Side-chain replacements in an antibody Fv modelled against a RelE/ParE family toxin

The starting design was an antibody Fv with no reliably predicted placement on its target, a type II toxin-antitoxin system RelE/ParE family toxin from a Verrucomicrobiae bacterium. All structures and binding outcomes here were computed, not measured.

Target sequence: MSFKVEFLAGAAGDLLSIYREISDFLDAHAEAFSTRLDRRLSQLSRFPELGPPFSERFRRLVLGKFPYAIFYSISGDRIFIHGIFQLQINPLLIKTRLKS

Starting design: VH: EVQLVESGPALVKPTQTLTLTCSFSGFSIDEPLVSVSWIRQPPGKALEWLALIMLVGSSDYITYSSSLKTRLTISKDTSKSQVVLTMTNMDPVDTATYYCARSRYFYSISGRSFDLWGRGTLVTVSS VL: QPVLTQPPSASGTPGQRVTISCSGSSSNSGIFGLSWYQQVPGTAPKLLIYGSNKRPSGVPDRFSGSKSATSASLAISGLQSEDEADYYCAAFGISGGLYAVFGGGTKLTVL

Folding the sequences together gives this model.
Amino acid sequence: MSFKVEFLAGAAGDLLSIYREISDFLDAHAEAFSTRLDRRLSQLSRFPELGPPFSERFRRLVLGKFPYAIFYSISGDRIFIHGIFQLQINPLLIKTRLKS
Amino acid sequence: EVQLVESGPALVKPTQTLTLTCSFSGFSIDEPLVSVSWIRQPPGKALEWLALIMLVGSSDYITYSSSLKTRLTISKDTSKSQVVLTMTNMDPVDTATYYCARSRYFYSISGRSFDLWGRGTLVTVSS
Amino acid sequence: QPVLTQPPSASGTPGQRVTISCSGSSSNSGIFGLSWYQQVPGTAPKLLIYGSNKRPSGVPDRFSGSKSATSASLAISGLQSEDEADYYCAAFGISGGLYAVFGGGTKLTVL
Repeated sequence: MSFKVEFLAGAAGDLLSIYREISDFLDAHAEAFSTRLDRRLSQLSRFPELGPPFSERFRRLVLGKFPYAIFYSISGDRIFIHGIFQLQINPLLIKTRLKS
Repeated sequence: EVQLVESGPALVKPTQTLTLTCSFSGFSIDEPLVSVSWIRQPPGKALEWLALIMLVGSSDYITYSSSLKTRLTISKDTSKSQVVLTMTNMDPVDTATYYCARSRYFYSISGRSFDLWGRGTLVTVSS
Repeated sequence: QPVLTQPPSASGTPGQRVTISCSGSSSNSGIFGLSWYQQVPGTAPKLLIYGSNKRPSGVPDRFSGSKSATSASLAISGLQSEDEADYYCAAFGISGGLYAVFGGGTKLTVL
């Protein structure tokens, strides 16, 4: 059974910012990031609890090969992507962003 | 029913400003990962992307074709389900069918595509 | 800006398999997947292939897409007379912002 993965507006913004930063450095990295992200989202669709708990409502899945993690929630058969943040970001800032 | 419809003048004189409206239904431009683009096609020639607009966070995210950006302005009115393109200083070489089209991601950010197109509106630029 | 290059024309007879290529001016210049569009003269383009090789609902499985290190291809097997149309590849990229680019188009004639 596959869960439907949906990006929320904040996560869509995170993606565009990440792509711009990576592409400003080296265009080939943007394609590699997209490939890695696609793989992790596919795994998440099949194994929704793959990312360990981050808080009461949210889970965190490390991307691998890139210093980012996916922050998401599970509701029914849907997975909502709330944000994509750098691994070393202050967790309090993540929690502020996820309150909305 | 999900659709987009272009509207605007069929004839514009050189140097005038073109204003085109894309009216859509069955989706919101403020949905995550949804954008609306304008694309034109001169008679017998290839498709050319002009501009896109989408919501990112709480602000409009807008990009333009690099060769035409000084002449283009795109905006949206979510409550009216409309996207508007303005193109200044029209010239006979700008004669084309103008399309609006939706793009969105599905399961993959590399899968973005123009999955919904309007029927297009022909704009002729002539004296 | 990247340029997507397609042959200007292609042809085949009913029942044959035809391929249409799409290549960039430089591979992997921040381009995200490829999509293919069919345009019957006088009509708007229609999405055939997204993500280089995926078909949206309602597109026959005789249309397929592939990507190699140097190019992408649209293949049409079991060619039919209604396949006579213009075909465009397109890609999104990110360089100074999100943008799209179309190939020059390929006119397919069914003999």

Residues were numbered sequentially along each chain, not by an antibody convention. Each step was made on, and compared with, the best design so far, called the template.

Step 1. With leucine in place of heavy-chain Pro32 (CDR-H1), arginine in place of heavy-chain Tyr107 (CDR-H3) and leucine in place of light-chain Ile94 (CDR-L3), the complex was predicted to be less stable. Neither design had a dependable placement, so contacts offered no explanation.

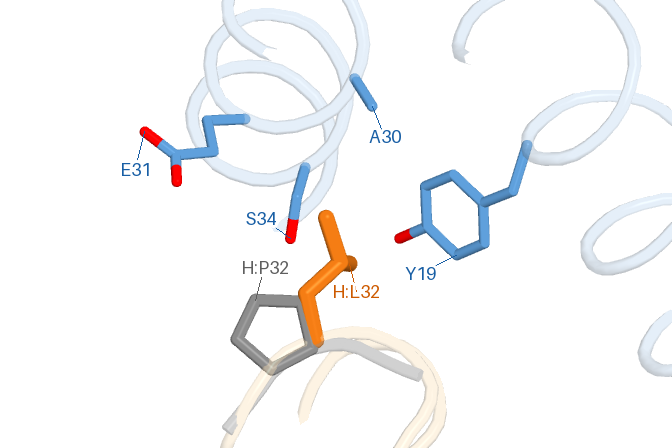
Leucine in place of heavy-chain Pro32 near target Tyr19, Ala30, Glu31 and Ser34, with the old binder overlaid on the new pose (old side chain gray, new orange, target blue). These views use one predicted model apiece and draw its polar contacts as dashes; the text follows the consensus of the predictions, so the two can differ.

Step 2. Serine in place of heavy-chain Pro32 and glycine in place of light-chain Ser29 (CDR-L1) probably impaired binding. The pose remained uncertain, leaving the cause unknown.

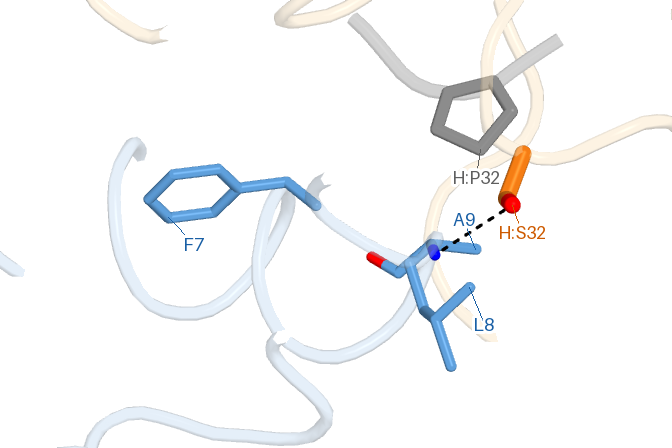
Serine in place of heavy-chain Pro32, with target Phe7, Leu8 and Ala9.

Step 3. The heavy-chain variant with asparagine in place of Ser58, aspartate in place of Ser59 (both CDR-H2) and glycine in place of Ser103 (CDR-H3) showed poorer predicted binding. Again there was no trustworthy interface to interpret, and the starting design remained the template.

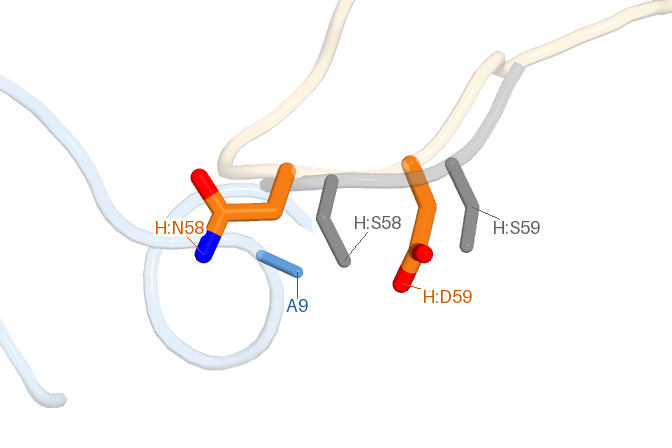
Asparagine and aspartate in place of heavy-chain Ser58 and Ser59 near target Ala9, with the old binder overlaid on the new pose.

Step 4. With isoleucine alone in place of heavy-chain Tyr107, the complex was predicted to be more stable. A defined pose emerged, although Ile107 made no consistent contact with the target. The smaller, beta-branched side chain may have acted indirectly, by shaping CDR-H3. This variant became the template.

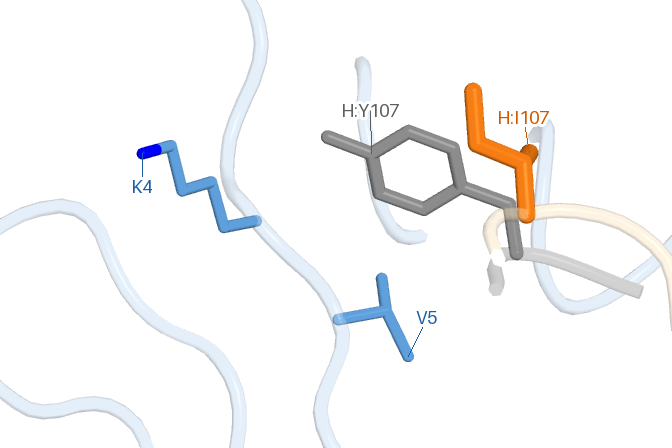
Isoleucine in place of heavy-chain Tyr107, with target Lys4 and Val5.

Step 5. Arginine in place of heavy-chain Ser110 (CDR-H3) probably impaired binding. The serine had hydrogen-bonded to target Asp38. Arginine can pair with such a carboxylate, but on this template the pose became uncertain, so no new contact could be assigned.

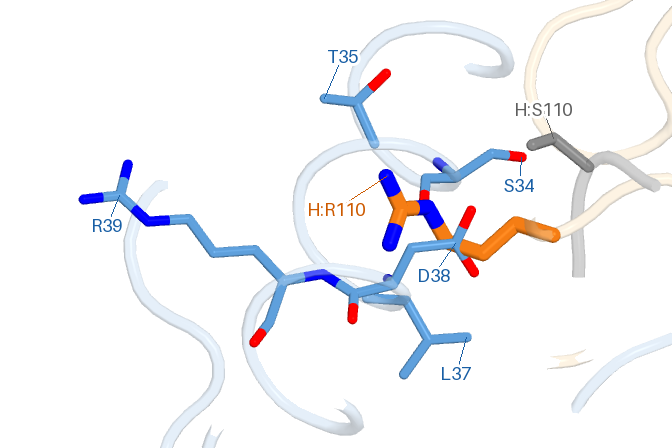
Arginine in place of heavy-chain Ser110, overlaid on the earlier pose, with target Ser34, Thr35, Asp38 and Arg39.

Step 6. The variant with glutamine in place of heavy-chain Arg104 (CDR-H3), lysine in place of light-chain Ser95 and aspartate in place of light-chain Gly97 (both CDR-L3) showed better predicted binding. None of the old residues had held a steady contact, and of the new ones only Asp97 did, forming a salt bridge with target Arg20. That charge pairing was a plausible contributor, though it was not tested alone. All three replacements were carried forward.

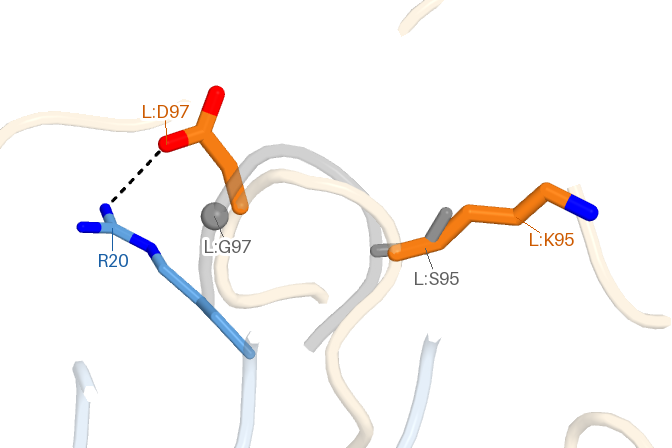
Aspartate and lysine in place of light-chain Gly97 and Ser95, with target Arg20.

Step 7. With leucine in place of heavy-chain Ile109 (CDR-H3), the complex was expected to be less stable. The isoleucine had rested against target Phe7, Leu15, Tyr19 and Leu37, with its backbone hydrogen-bonded to target Asp38. Leucine only grazed target Ser34 and Asp38, and heavy-chain Ser110 also lost its bond to Asp38. Since the two side chains are isomers, this hydrophobic patch apparently selected for shape.

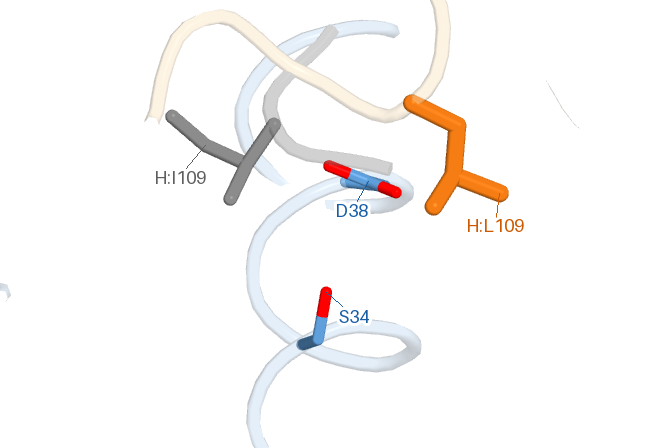
Leucine in place of heavy-chain Ile109 near target Ser34 and Asp38, with the old binder overlaid on the new pose.

Step 8. Threonine in place of heavy-chain Pro32, aspartate in place of heavy-chain Tyr61 (CDR-H2) and serine in place of light-chain Asp97 probably made little difference to binding. The proline had lain against target Phe7, Leu8 and Ala9; threonine kept only Phe7 but hydrogen-bonded to its backbone. Asp61 gave up the tyrosine's packing against target Leu16, and Ser97 lost the salt bridge with target Arg20. The new bond may have offset these losses, or they may have been modest. The template was unchanged.

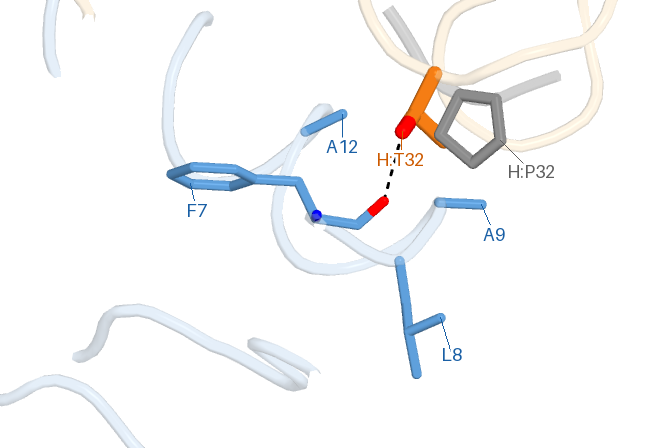
Threonine in place of heavy-chain Pro32, with target Phe7, Leu8, Ala9 and Ala12.

Step 9. The variant with asparagine in place of heavy-chain Ser110, leucine in place of light-chain Asn28 (CDR-L1) and tryptophan in place of light-chain Gly96 (CDR-L3) showed poorer predicted binding. The hydrogen bond from position 110 moved from target Asp38 to Ser34. Leu28 lost a marginal contact with target Asp27, and Trp96 lacked the glycine's backbone bond to target Arg20. Heavy-chain Ile109 also left target Phe7 and Leu37, and light-chain Phe32 left target Tyr19, suggesting a general loosening.

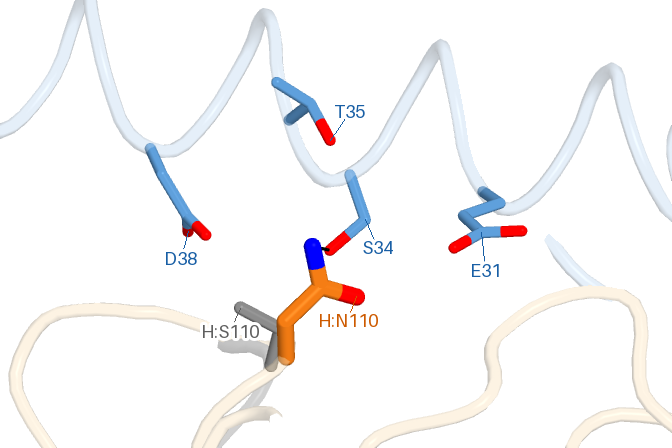
Asparagine in place of heavy-chain Ser110, with target Glu31, Ser34, Thr35 and Asp38.

Step 10. With arginine in place of heavy-chain Ser110 and alanine in place of light-chain Ile31 (CDR-L1), the complex was predicted to be more stable. Where serine had offered a hydrogen bond to target Asp38, arginine formed a salt bridge and a backbone bond. It also lay along target Ser34 and Thr35 and hydrogen-bonded to the latter. Ala31 preserved the isoleucine's packing against target Ala30 and backbone bond to target Ser34, while heavy-chain Ile109 lost target Tyr19. The contrast with step 5 suggested that arginine depended on the smaller residue at light-chain 31, the step 6 replacements, or both. This pair entered the template.

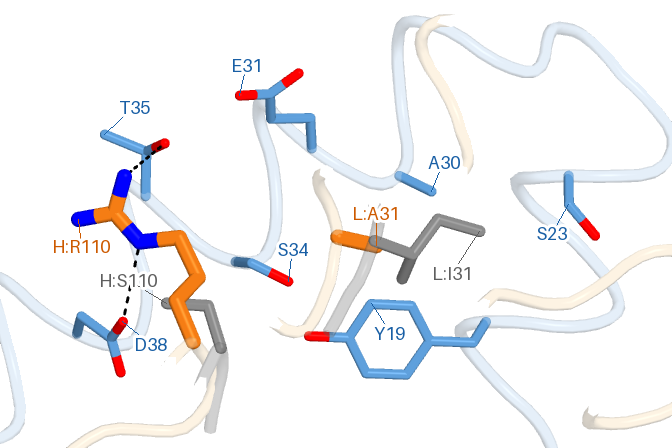
Alanine in place of light-chain Ile31 and arginine in place of heavy-chain Ser110, with target Ala30, Ser34, Thr35 and Asp38.

Step 11. Phenylalanine in place of heavy-chain Ile109, tyrosine in place of light-chain Phe32 (CDR-L1) and leucine in place of light-chain Gly96 probably impaired binding severely. The old residues had engaged target Phe7, Leu37, Asp38, Tyr19 and Arg20, whereas the variant could not be placed reliably. Each replacement added bulk at an existing contact, so crowding was a possible cause.

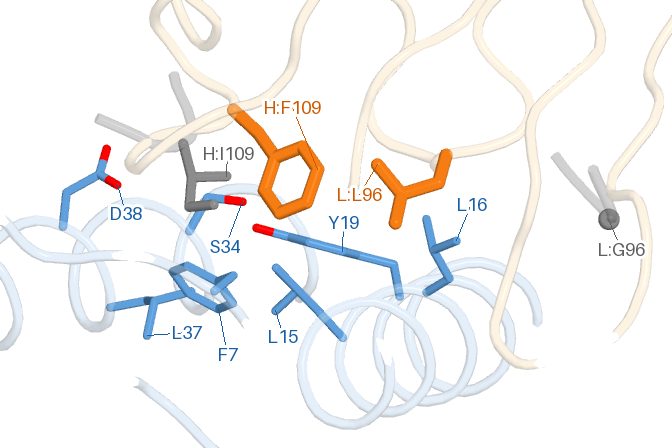
Phenylalanine in place of heavy-chain Ile109 and leucine in place of light-chain Gly96, with target Phe7, Leu16, Tyr19, Leu37 and Asp38.

Step 12. The variant with alanine in place of heavy-chain Tyr105 (CDR-H3), phenylalanine in place of heavy-chain Arg110 and leucine in place of light-chain Phe32 showed far poorer predicted binding. Ala105 lost the tyrosine's contact with target Phe7. Phe110, with no charge or side-chain donor, merely brushed target Asp38, and heavy-chain Ile109 came away from target Phe7 and Leu37. Leu32 still met target Tyr19, which pointed to the heavy-chain replacements as the likelier cause.

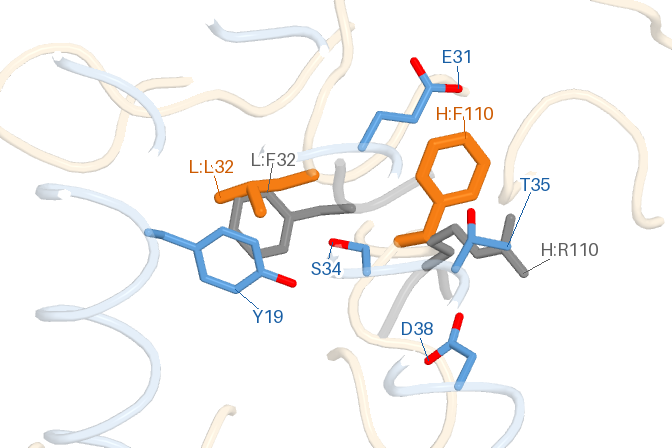
Phenylalanine in place of heavy-chain Arg110 and leucine in place of light-chain Phe32, with target Tyr19, Ser34, Thr35 and Asp38.

Step 13. With phenylalanine in place of heavy-chain Gly57 (CDR-H2), alanine in place of light-chain Gly30 (CDR-L1) and leucine in place of light-chain Asp97, the complex was expected to be much less stable. The glycines had lightly touched target Ala9 and Glu31, respectively, and Asp97 had paired with target Arg20. No dependable pose remained. Since step 8 had tolerated losing that salt bridge, added bulk or lost glycine flexibility may have mattered more.

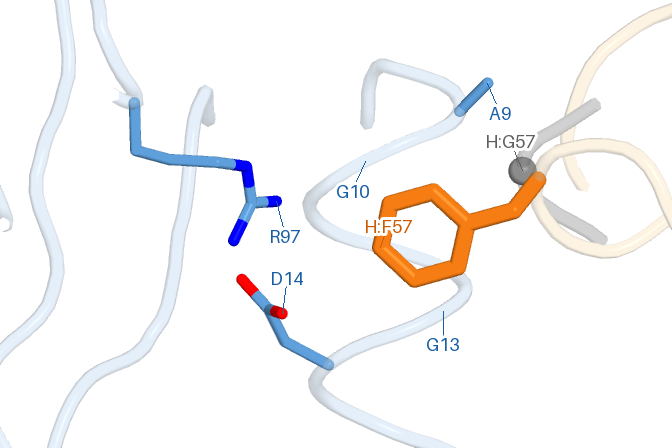
Phenylalanine in place of heavy-chain Gly57, with target Ala9, Gly10, Gly13 and Asp14.

Step 14. Threonine in place of light-chain Asn28 and tyrosine in place of light-chain Ala31 probably impaired binding greatly. Tyr31 kept the alanine's contacts, reached target Tyr19 and Ser23, and hydrogen-bonded to target Asp27. Heavy-chain Gly57 and Ile109 also gained contacts. However, Thr28 lost the asparagine's packing against target Asp27, and light-chain framework Lys67 lost its salt bridge with target Glu31. The large ring may have displaced this edge of the interface, but the contacts did not explain so large a decline.

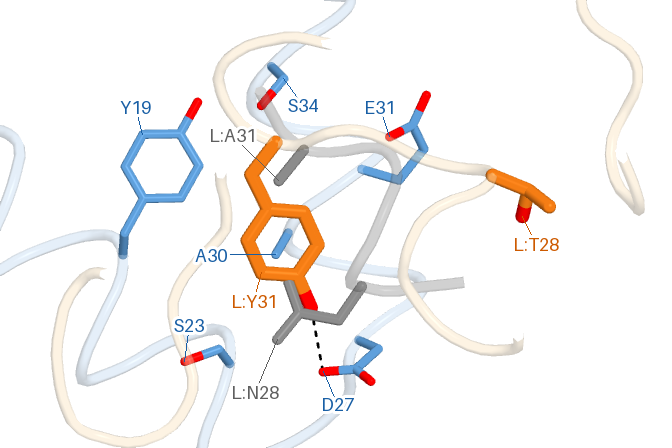
Tyrosine and threonine in place of light-chain Ala31 and Asn28, with target Tyr19, Ser23, Asp27, Ala30 and Glu31.

Step 15. The heavy-chain variant with tyrosine in place of Pro32, isoleucine in place of Tyr61 and alanine in place of Ile109 showed far poorer predicted binding. Tyr32 retained the proline's partners, but Ile61 lost target Leu16, and Ala109 lost target Phe7 and Leu37. The pose shifted, bringing heavy-chain Phe106 against target Leu15, Leu16 and Tyr19, while heavy-chain Tyr105 left target Phe7 and heavy-chain Arg110 lost contacts with target Ser34 and Thr35. Alanine was plausibly too small to anchor CDR-H3.

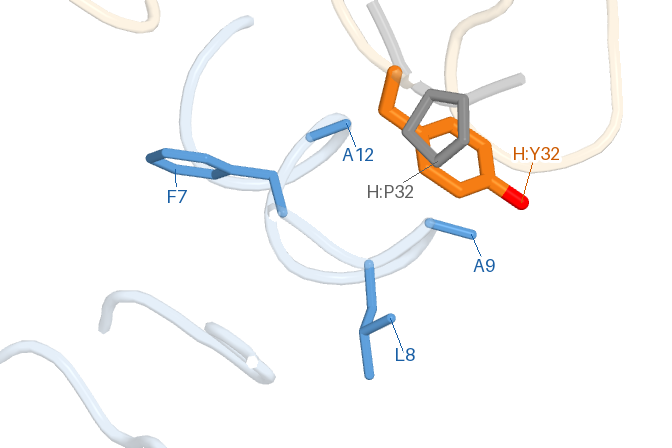
Tyrosine in place of heavy-chain Pro32, with target Phe7, Leu8, Ala9 and Ala12.

Step 16. With tyrosine in place of heavy-chain Leu55 (CDR-H2), leucine in place of light-chain Phe32 and asparagine in place of light-chain Ser52 (CDR-L2), the complex was predicted to be more stable. Tyr55 reached target Ala9, where leucine had made no steady contact. Leu32 kept target Tyr19, and position 52 stayed unengaged. Heavy-chain Val56 and Ile109 and light-chain Ala31 gained packing against target Ala12, Asp38 and Glu31, respectively, while the backbone bond of light-chain Gly96 moved from target Arg20 to Ser23. Broader packing may have produced the gain, and all three replacements were kept.

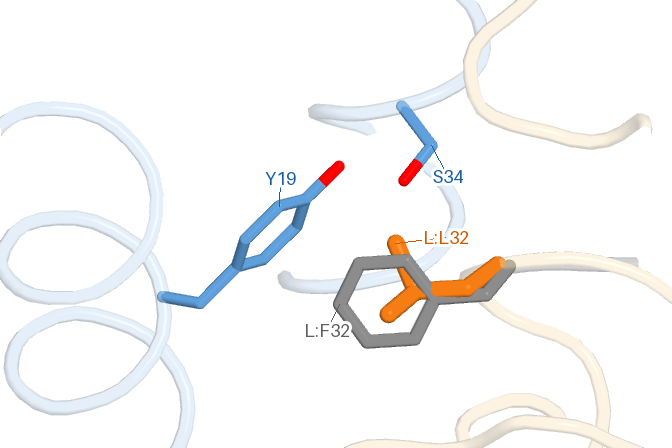
Leucine in place of light-chain Phe32, with target Tyr19 and Ser34.

Step 17. Threonine in place of light-chain Gly96 and serine in place of light-chain Asp97 probably impaired binding. The backbone bond at position 96 returned from target Ser23 to Arg20, the Asp97 salt bridge disappeared, and light-chain Ile94 lost target Ala30. Because Ser97 had been tolerated among the step 8 replacements, a change in CDR-L3 shape may have contributed alongside the lost charge.

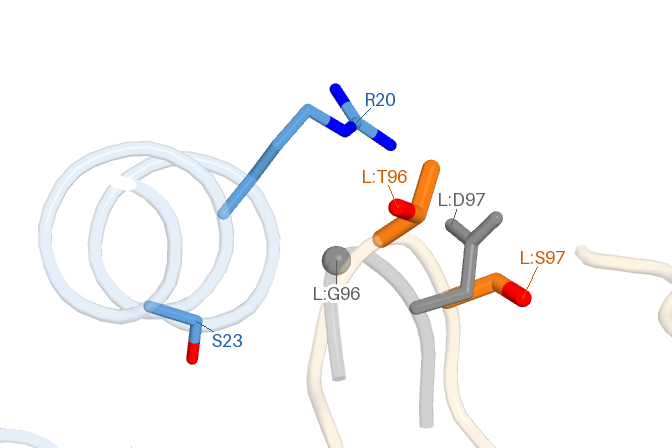
Threonine and serine in place of light-chain Gly96 and Asp97, with target Arg20 and Ser23.

The step 16 variant was the best overall, with a confidently modelled interface and far better predicted binding than the starting design. It carried heavy-chain Tyr55, Gln104, Ile107 and Arg110, and light-chain Ala31, Leu32, Asn52, Lys95 and Asp97.

Final design: VH: EVQLVESGPALVKPTQTLTLTCSFSGFSIDEPLVSVSWIRQPPGKALEWLALIMYVGSSDYITYSSSLKTRLTISKDTSKSQVVLTMTNMDPVDTATYYCARSQYFISIRGRSFDLWGRGTLVTVSS VL: QPVLTQPPSASGTPGQRVTISCSGSSSNSGALGLSWYQQVPGTAPKLLIYGNNKRPSGVPDRFSGSKSATSASLAISGLQSEDEADYYCAAFGIKGDLYAVFGGGTKLTVL

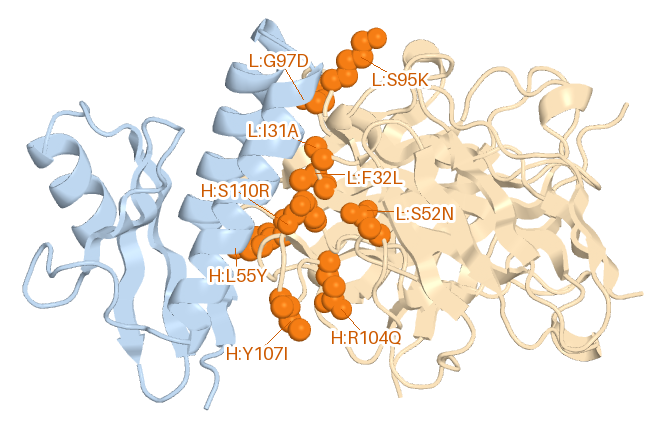
The final complex, with the target pale blue, the binder pale orange and side chains that differ from the start as orange spheres.

The predictions favored a closely fitted hydrophobic centre with complementary charges around it. Target Phe7 and Leu37 were best met by isoleucine at heavy-chain 109, with heavy-chain Pro32, Leu33 and Tyr105 also covering Phe7. Heavy-chain Tyr55, Val56 and Tyr61 supplied nonpolar surface for target Ala9, Ala12 and Leu16, and light-chain Leu32 and Ile94 did so for target Tyr19. Isoleucine was preferred to tyrosine at heavy-chain 107, despite lacking a steady contact.

Among polar contacts, the models favored arginine at heavy-chain 110 against target Asp38, though only in the background that included light-chain Ala31 and the step 6 replacements. Light-chain Lys67 paired with target Glu31, light-chain Asn28 bonded to the backbone of target Asp27 and Ala28, and light-chain Asp97 made a useful-looking but not indispensable salt bridge with target Arg20.

The predictions argued most directly against changing the shape of heavy-chain Ile109. On the weaker evidence of combined replacements, they also disfavored removing the charge of heavy-chain Arg110 or the ring of heavy-chain Tyr105, and enlarging heavy-chain Gly57 or light-chain Gly30, Ala31 and Gly96.